# Side-chain replacements in a minibinder against elongation factor P

The target was elongation factor P from Streptococcus pyogenes serotype M5, a protein that helps ribosomes translate runs of proline. The site spanned several of its β-strands and adjoining loops, with a mix of aromatic, aliphatic and acidic side chains. An 88-residue minibinder faced this surface with two helices.

Target sequence: MIEASKLKAGMTFEAEGKLIRVLEASHHKPGKGNTIMRMKLRDVRTGSTFDTTYRPDEKFEQAIIETVPAQYLYKMDDTAYFMNTDTYDQYEIPVANVEQELLYILENSDVKIQFYGSEVIGVTVPTTVELTVAETQPSIKGATVTGSGKPATLETGLVVNVPDFIEAGQKLIINTAEGTYVSRA

Starting binder sequence: SEREERRRRLERMLSNVEIADRMHKPAKRALKKELREVKRRLKTAGGEERRELRIKRVIIKIRLRGANQYLRMFKMLMEELRRQLREL

All structures and binding outcomes here were computational predictions, and none was measured.

## Round 1: L77G

Replacing Leu77 in the binder's second helix with glycine made the modelled interaction far weaker than that of the starting design. Leucine had rested against the target's Tyr88, whereas the variant could not be placed reliably. Glycine removes that nonpolar contact and tends to destabilize helices, and either effect may have contributed. Leu77 was kept.

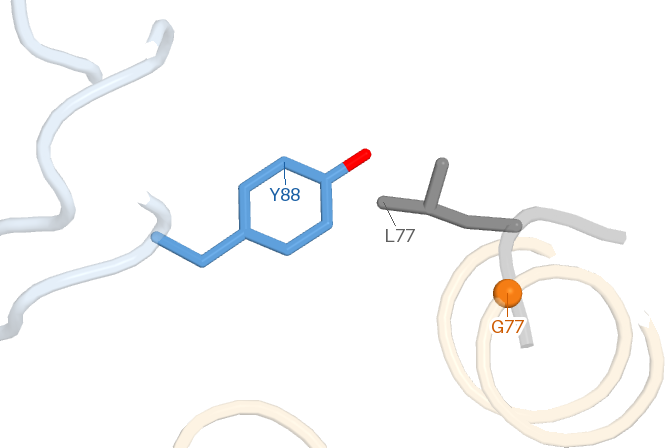
L77G beside the target's Tyr88, with the old side chain in gray, the new residue in orange and the target in blue. Throughout, dashed lines are the polar contacts of just the one model drawn; the text goes by what most predictions agree on, which may be fewer bonds.

## Round 2: V58M

With V58M, also in the second helix, the modelled interaction was about as strong as before. Methionine lay against the target's Ala134 just as valine had, and the binder's Arg51 added packing with the target's Glu135. The longer side chain found no new partner, and valine stayed.

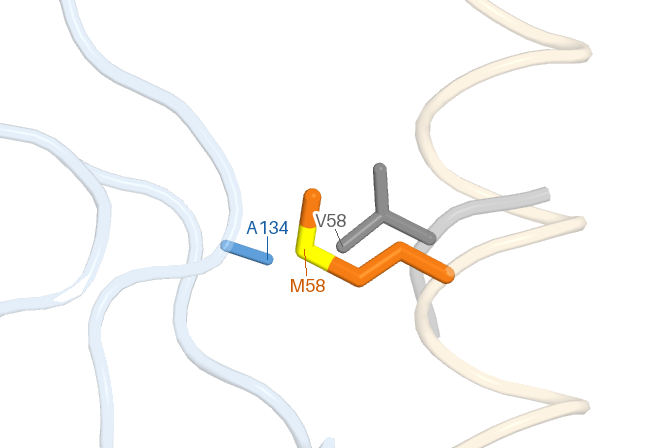
V58M next to the target's Ala134.

## Round 3: N16L

The first-helix replacement N16L weakened the modelled interaction greatly and was dropped. Asn16 had touched the target's Tyr88, hydrogen-bonded to Asp89 and made a backbone hydrogen bond with Gln90. Leucine is similar in size but has no polar side-chain atoms, so lost hydrogen bonding was a likely cause, though the variant's placement was too uncertain to confirm it.

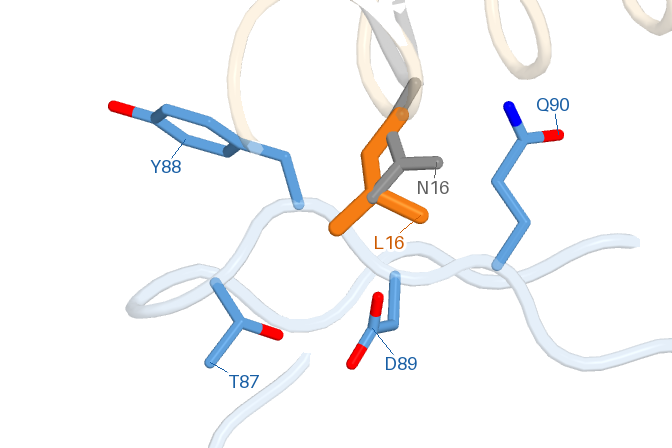
N16L overlaid on the earlier design's pose, with the target's Thr87, Tyr88, Asp89 and Gln90.

## Round 4: R63K

The modelled interaction got weaker when Arg63 in the binder's second helix became lysine. Arginine had formed a salt bridge with Glu107 in a target loop, and no dependable arrangement emerged for the variant. Since lysine keeps the positive charge, arginine's reach or its broad hydrogen-bonding tip may have mattered. Arginine was retained.

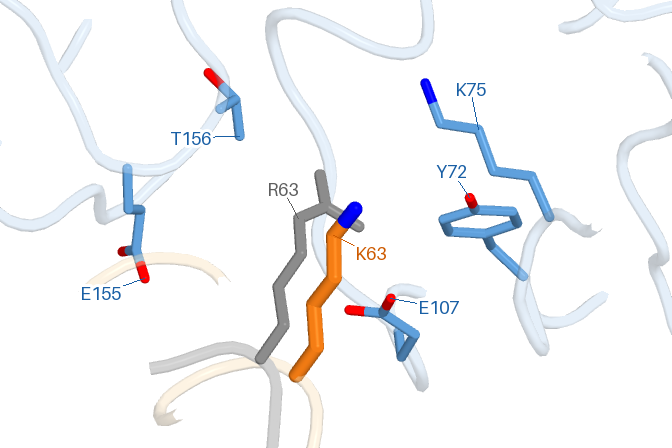
R63K among the target's Tyr72, Lys75, Glu107, Glu155 and Thr156.

## Round 5: R63Y

Tyrosine at the same position left the modelled interaction far weaker. The complex was again uncertain, but a neutral ring cannot reproduce the salt bridge to the target's Glu107. Changing both charge and shape plausibly cost more than changing shape alone. The starting design remained the best design so far.

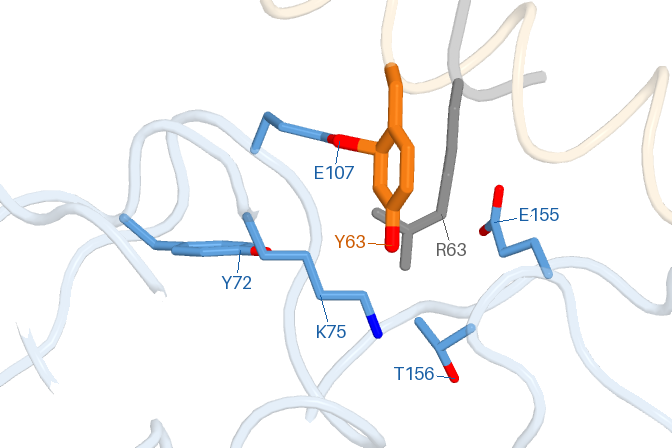
R63Y with nearby target residues, including Lys75, Glu107 and Glu155.

## Round 6: P26F

P26F, in the first helix, produced a weaker modelled interaction and was not kept. Proline had only grazed the target's Met76, while phenylalanine settled against it. That fuller contact did not explain the result, although removing a proline could have altered the local shape of the helix.

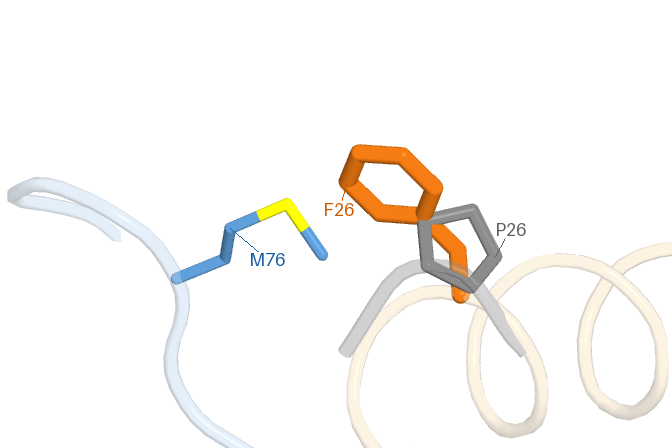
P26F beside the target's Met76.

## Round 7: I59R

The modelled interaction became stronger with I59R in the second helix, and this variant became the best design so far. Isoleucine had pressed against the target's Glu155, whereas arginine only brushed Glu155, Thr156 and Gly157. A positive side chain probably suited this acidic neighborhood better than a hydrocarbon, even without a direct salt bridge.

Contacts elsewhere changed too. The binder's Ala20 met the target's Gln90, and the binder's His24 gained a hydrogen bond to the target's Tyr74 and contact with Tyr81. Meanwhile, binder residues Ile55 and Val58 lost their packing with the target's Glu135 and Ala134, and the binder's Arg63 lost its salt bridge. The benefit may therefore have come partly from how the whole binder sat.

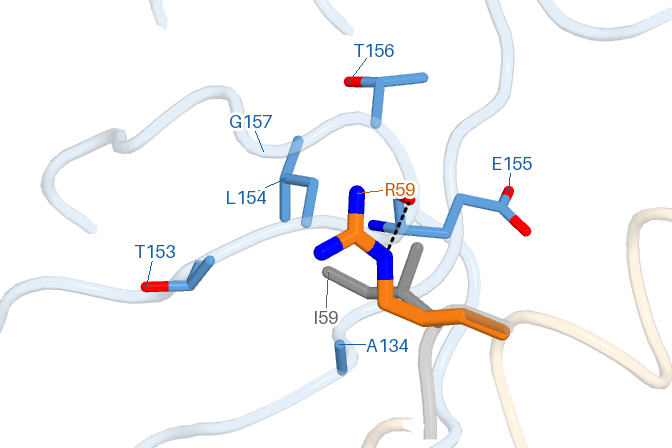
I59R with the target's Ala134 and the stretch from Thr153 to Gly157.

## Round 8: H24F

Compared with the I59R design, H24F in the first helix weakened the modelled interaction. Histidine had hydrogen-bonded to the target's Tyr74 and lain against both Tyr74 and Tyr81. Phenylalanine contacted the target's Leu73 and Tyr74 but could not supply that bond, a possible reason for the decline. Elsewhere the binder's Gly66 lost a backbone hydrogen bond to the target's Asn108, while the binder's Arg63 regained its salt bridge. His24 stayed.

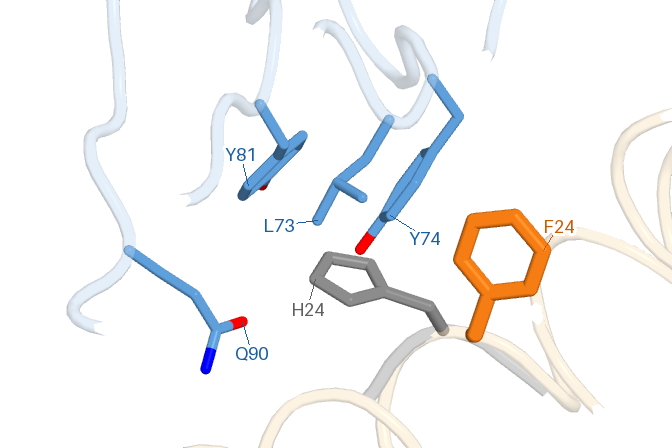
H24F among the target's Leu73, Tyr74, Tyr81 and Gln90.

## Round 9: M13L

A weaker modelled interaction followed M13L in the first helix, so methionine was retained. Leucine preserved the contact with the target's Tyr88 and added one with Thr87, leaving no obvious local fault. Farther away, however, the binder's His24 and Gly66 lost their hydrogen bonds to the target. The branched side chain may have seated the helix differently.

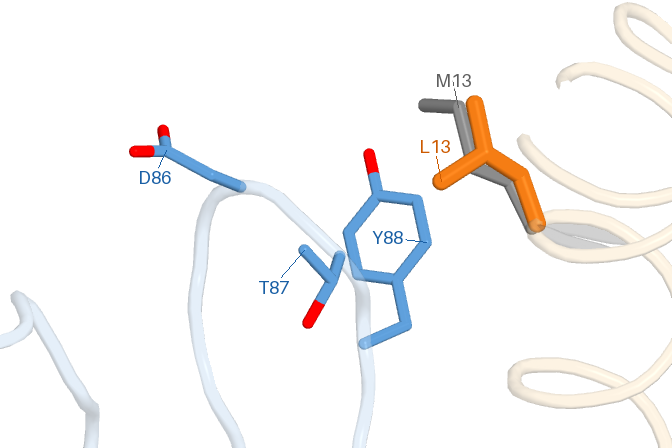
M13L near the target's Asp86, Thr87 and Tyr88.

## Round 10: L77F

Phenylalanine in place of the binder's Leu77 made the modelled interaction much weaker and was set aside. Leucine had fitted against the target's Tyr88, but the variant had no well-defined position on the target. Together with the glycine result, this suggested a need for a side chain big enough to reach Tyr88 without crowding it.

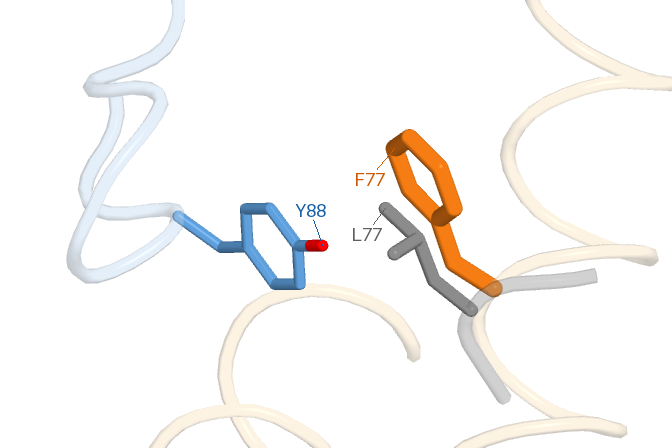
L77F beside the target's Tyr88.

## Round 11: N16W

N16W sharply weakened the modelled interaction. In the best design so far, Asn16 touched the target's Tyr88 and made hydrogen bonds with Asp89, Gln90 and the backbone of Thr87. Tryptophan gave no trustworthy arrangement to compare. As with leucine, the likely problem was the loss of a compact polar amide, and asparagine was kept.

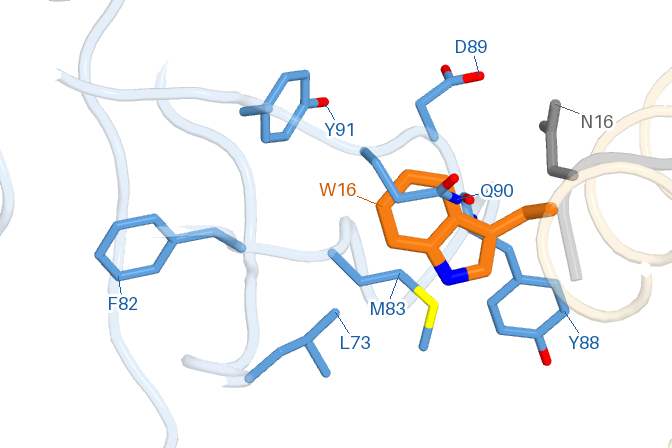
N16W overlaid on the earlier design's pose, with target residues including Met83, Tyr88, Asp89 and Gln90.

## Round 12: R51N

The modelled interaction was essentially unchanged by R51N in the second helix. Arginine's salt bridge with the target's Glu135 disappeared, and asparagine made no lasting contact in its place. That charge pair apparently contributed little, as is common when water competes for both partners. The replacement was not carried forward.

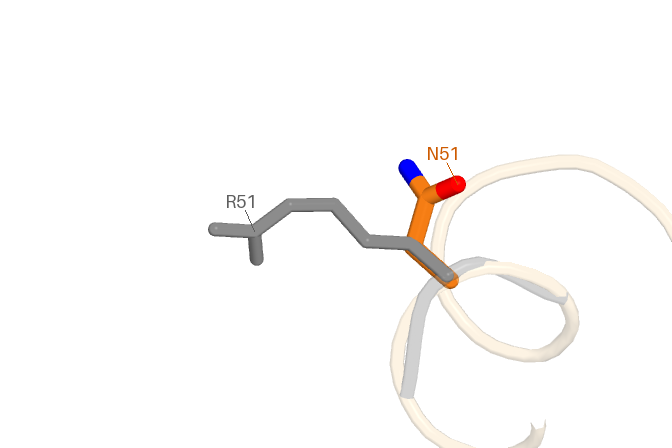
R51N with the old binder overlaid on the new pose and no target residue near enough to draw.

## Round 13: Y70N

Y70N, in the second helix, made the modelled interaction far stronger and joined I59R in the best design so far. Tyrosine had leaned on the target's Leu73 and Tyr74. Asparagine instead hydrogen-bonded to the backbone of Leu73 and to Asn108, suggesting that a short amide matched the polar groups of these strands better than a large ring. The binder's Arg63 also recovered its salt bridge with the target's Glu107. The gain came despite the loss of hydrogen bonds from the binder's His24 and Gly66, so those bonds were evidently not essential in every setting.

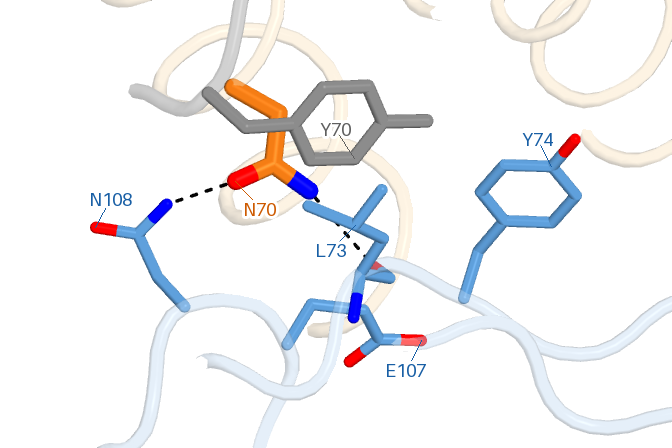
Y70N among the target's Leu73, Tyr74, Glu107 and Asn108.

## Round 14: V17W

On this new background, V17W in the first helix weakened the modelled interaction. Valine had sat against the target's Tyr88, but tryptophan held no consistent contact and the binder shifted. The binder's Met13 left Tyr88, and its Asn16 lost hydrogen bonds to the target's Thr87 and Asp89 while gaining one to Tyr88. The indole was probably too bulky for the original fit, and new contacts from the binder's Ile19 and Met23 did not compensate. Valine stayed.

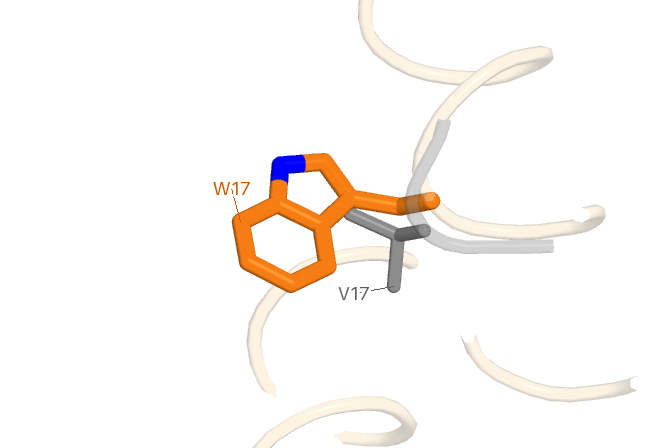
V17W with the old binder superimposed on the new pose and no target residue within drawing range.

## Round 15: V58S

Serine at binder position 58 left the modelled interaction about the same and was not adopted. Valine had been only lightly in contact with the target's Ala134, and serine had no steady partner. With methionine also neutral, this position appeared to contribute little.

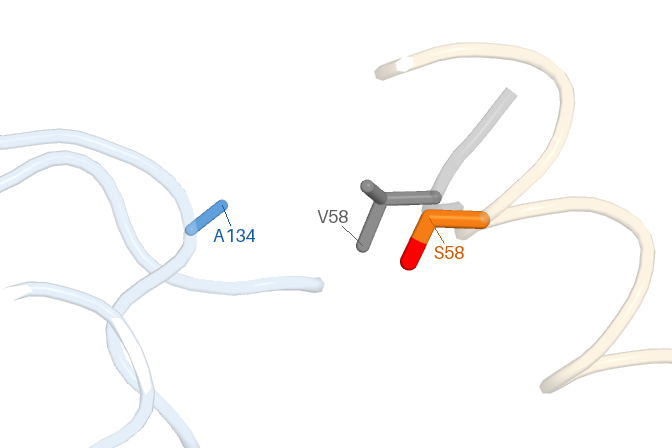
V58S near the target's Ala134.

## Round 16: I62S

I62S in the second helix strengthened the modelled interaction and was carried into the best design so far. Isoleucine had simply rested against the target's Glu155. Serine kept that contact, added a hydrogen bond to it and touched the target's Leu106. A small hydroxyl-bearing side chain probably made a better neighbor for the acidic loop. Elsewhere, the binder's His24 gained a hydrogen bond to the backbone of the target's Leu73, and the binder's Arg59 closed onto the target's Gly157.

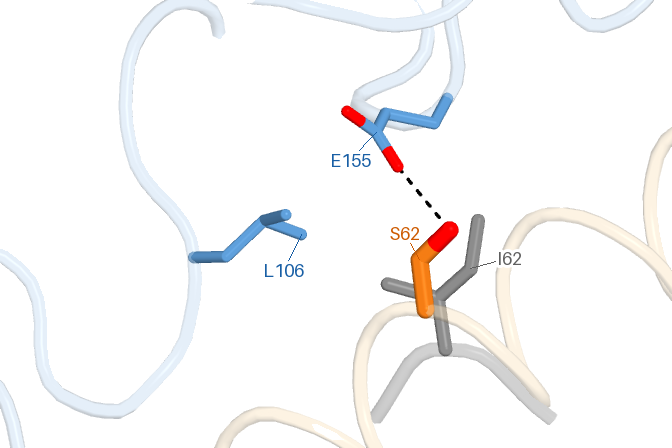
I62S with the target's Leu106 and Glu155.

## Round 17: L77H

With histidine replacing the binder's Leu77, the modelled interaction held roughly steady. Histidine maintained the packing with the target's Tyr88 and added a hydrogen bond to it. Its smaller, polar ring may have fitted where phenylalanine did not, although the two were tried on different backgrounds. Leucine was retained.

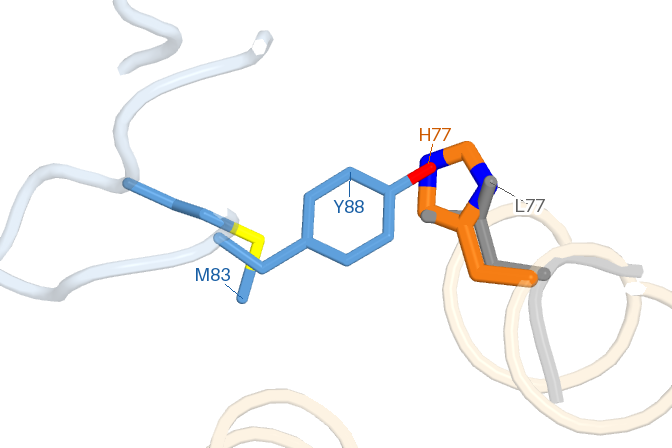
L77H beside the target's Met83 and Tyr88.

## The design with I59R, I62S and Y70N

The best design overall carried these three second-helix replacements. Its modelled interaction was far stronger than that of the starting design, and its interface was predicted with confidence.

Final binder sequence: SEREERRRRLERMLSNVEIADRMHKPAKRALKKELREVKRRLKTAGGEERRELRIKRVRIKSRLRGANQNLRMFKMLMEELRRQLREL

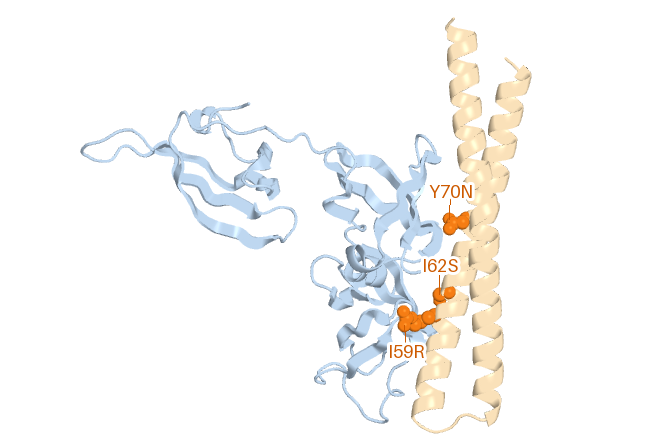
The whole final complex, with the target in pale blue, the binder in pale orange and the I59R, I62S and Y70N side chains as orange spheres.

## What the predictions favored

Around the target's Tyr88, the predictions favored moderately sized nonpolar side chains, supplied by the binder's Met13, Val17 and Leu77, with histidine tolerated at 77. Beside them, the binder's Asn16 provided hydrogen bonds to the target's Thr87 to Gln90 segment. Along the second helix, polar side chains were preferred: Asn70 facing the target's Leu73 backbone and Asn108, Arg63 facing its Glu107, and Arg59 and Ser62 facing its Glu155 loop. Binder positions 51 and 58 were indifferent to the replacements tried.

The predictions argued against hydrophobic replacements at binder position 16, glycine or phenylalanine at 77, tryptophan at 17, phenylalanine at 24 or 26, and tyrosine at 63. Even the conservative M13L and R63K weakened the modelled interaction. Overall, they favored preserving the close fit around the target's Tyr88 and meeting its backbone groups and acidic loops with hydrogen-bonding or positively charged side chains.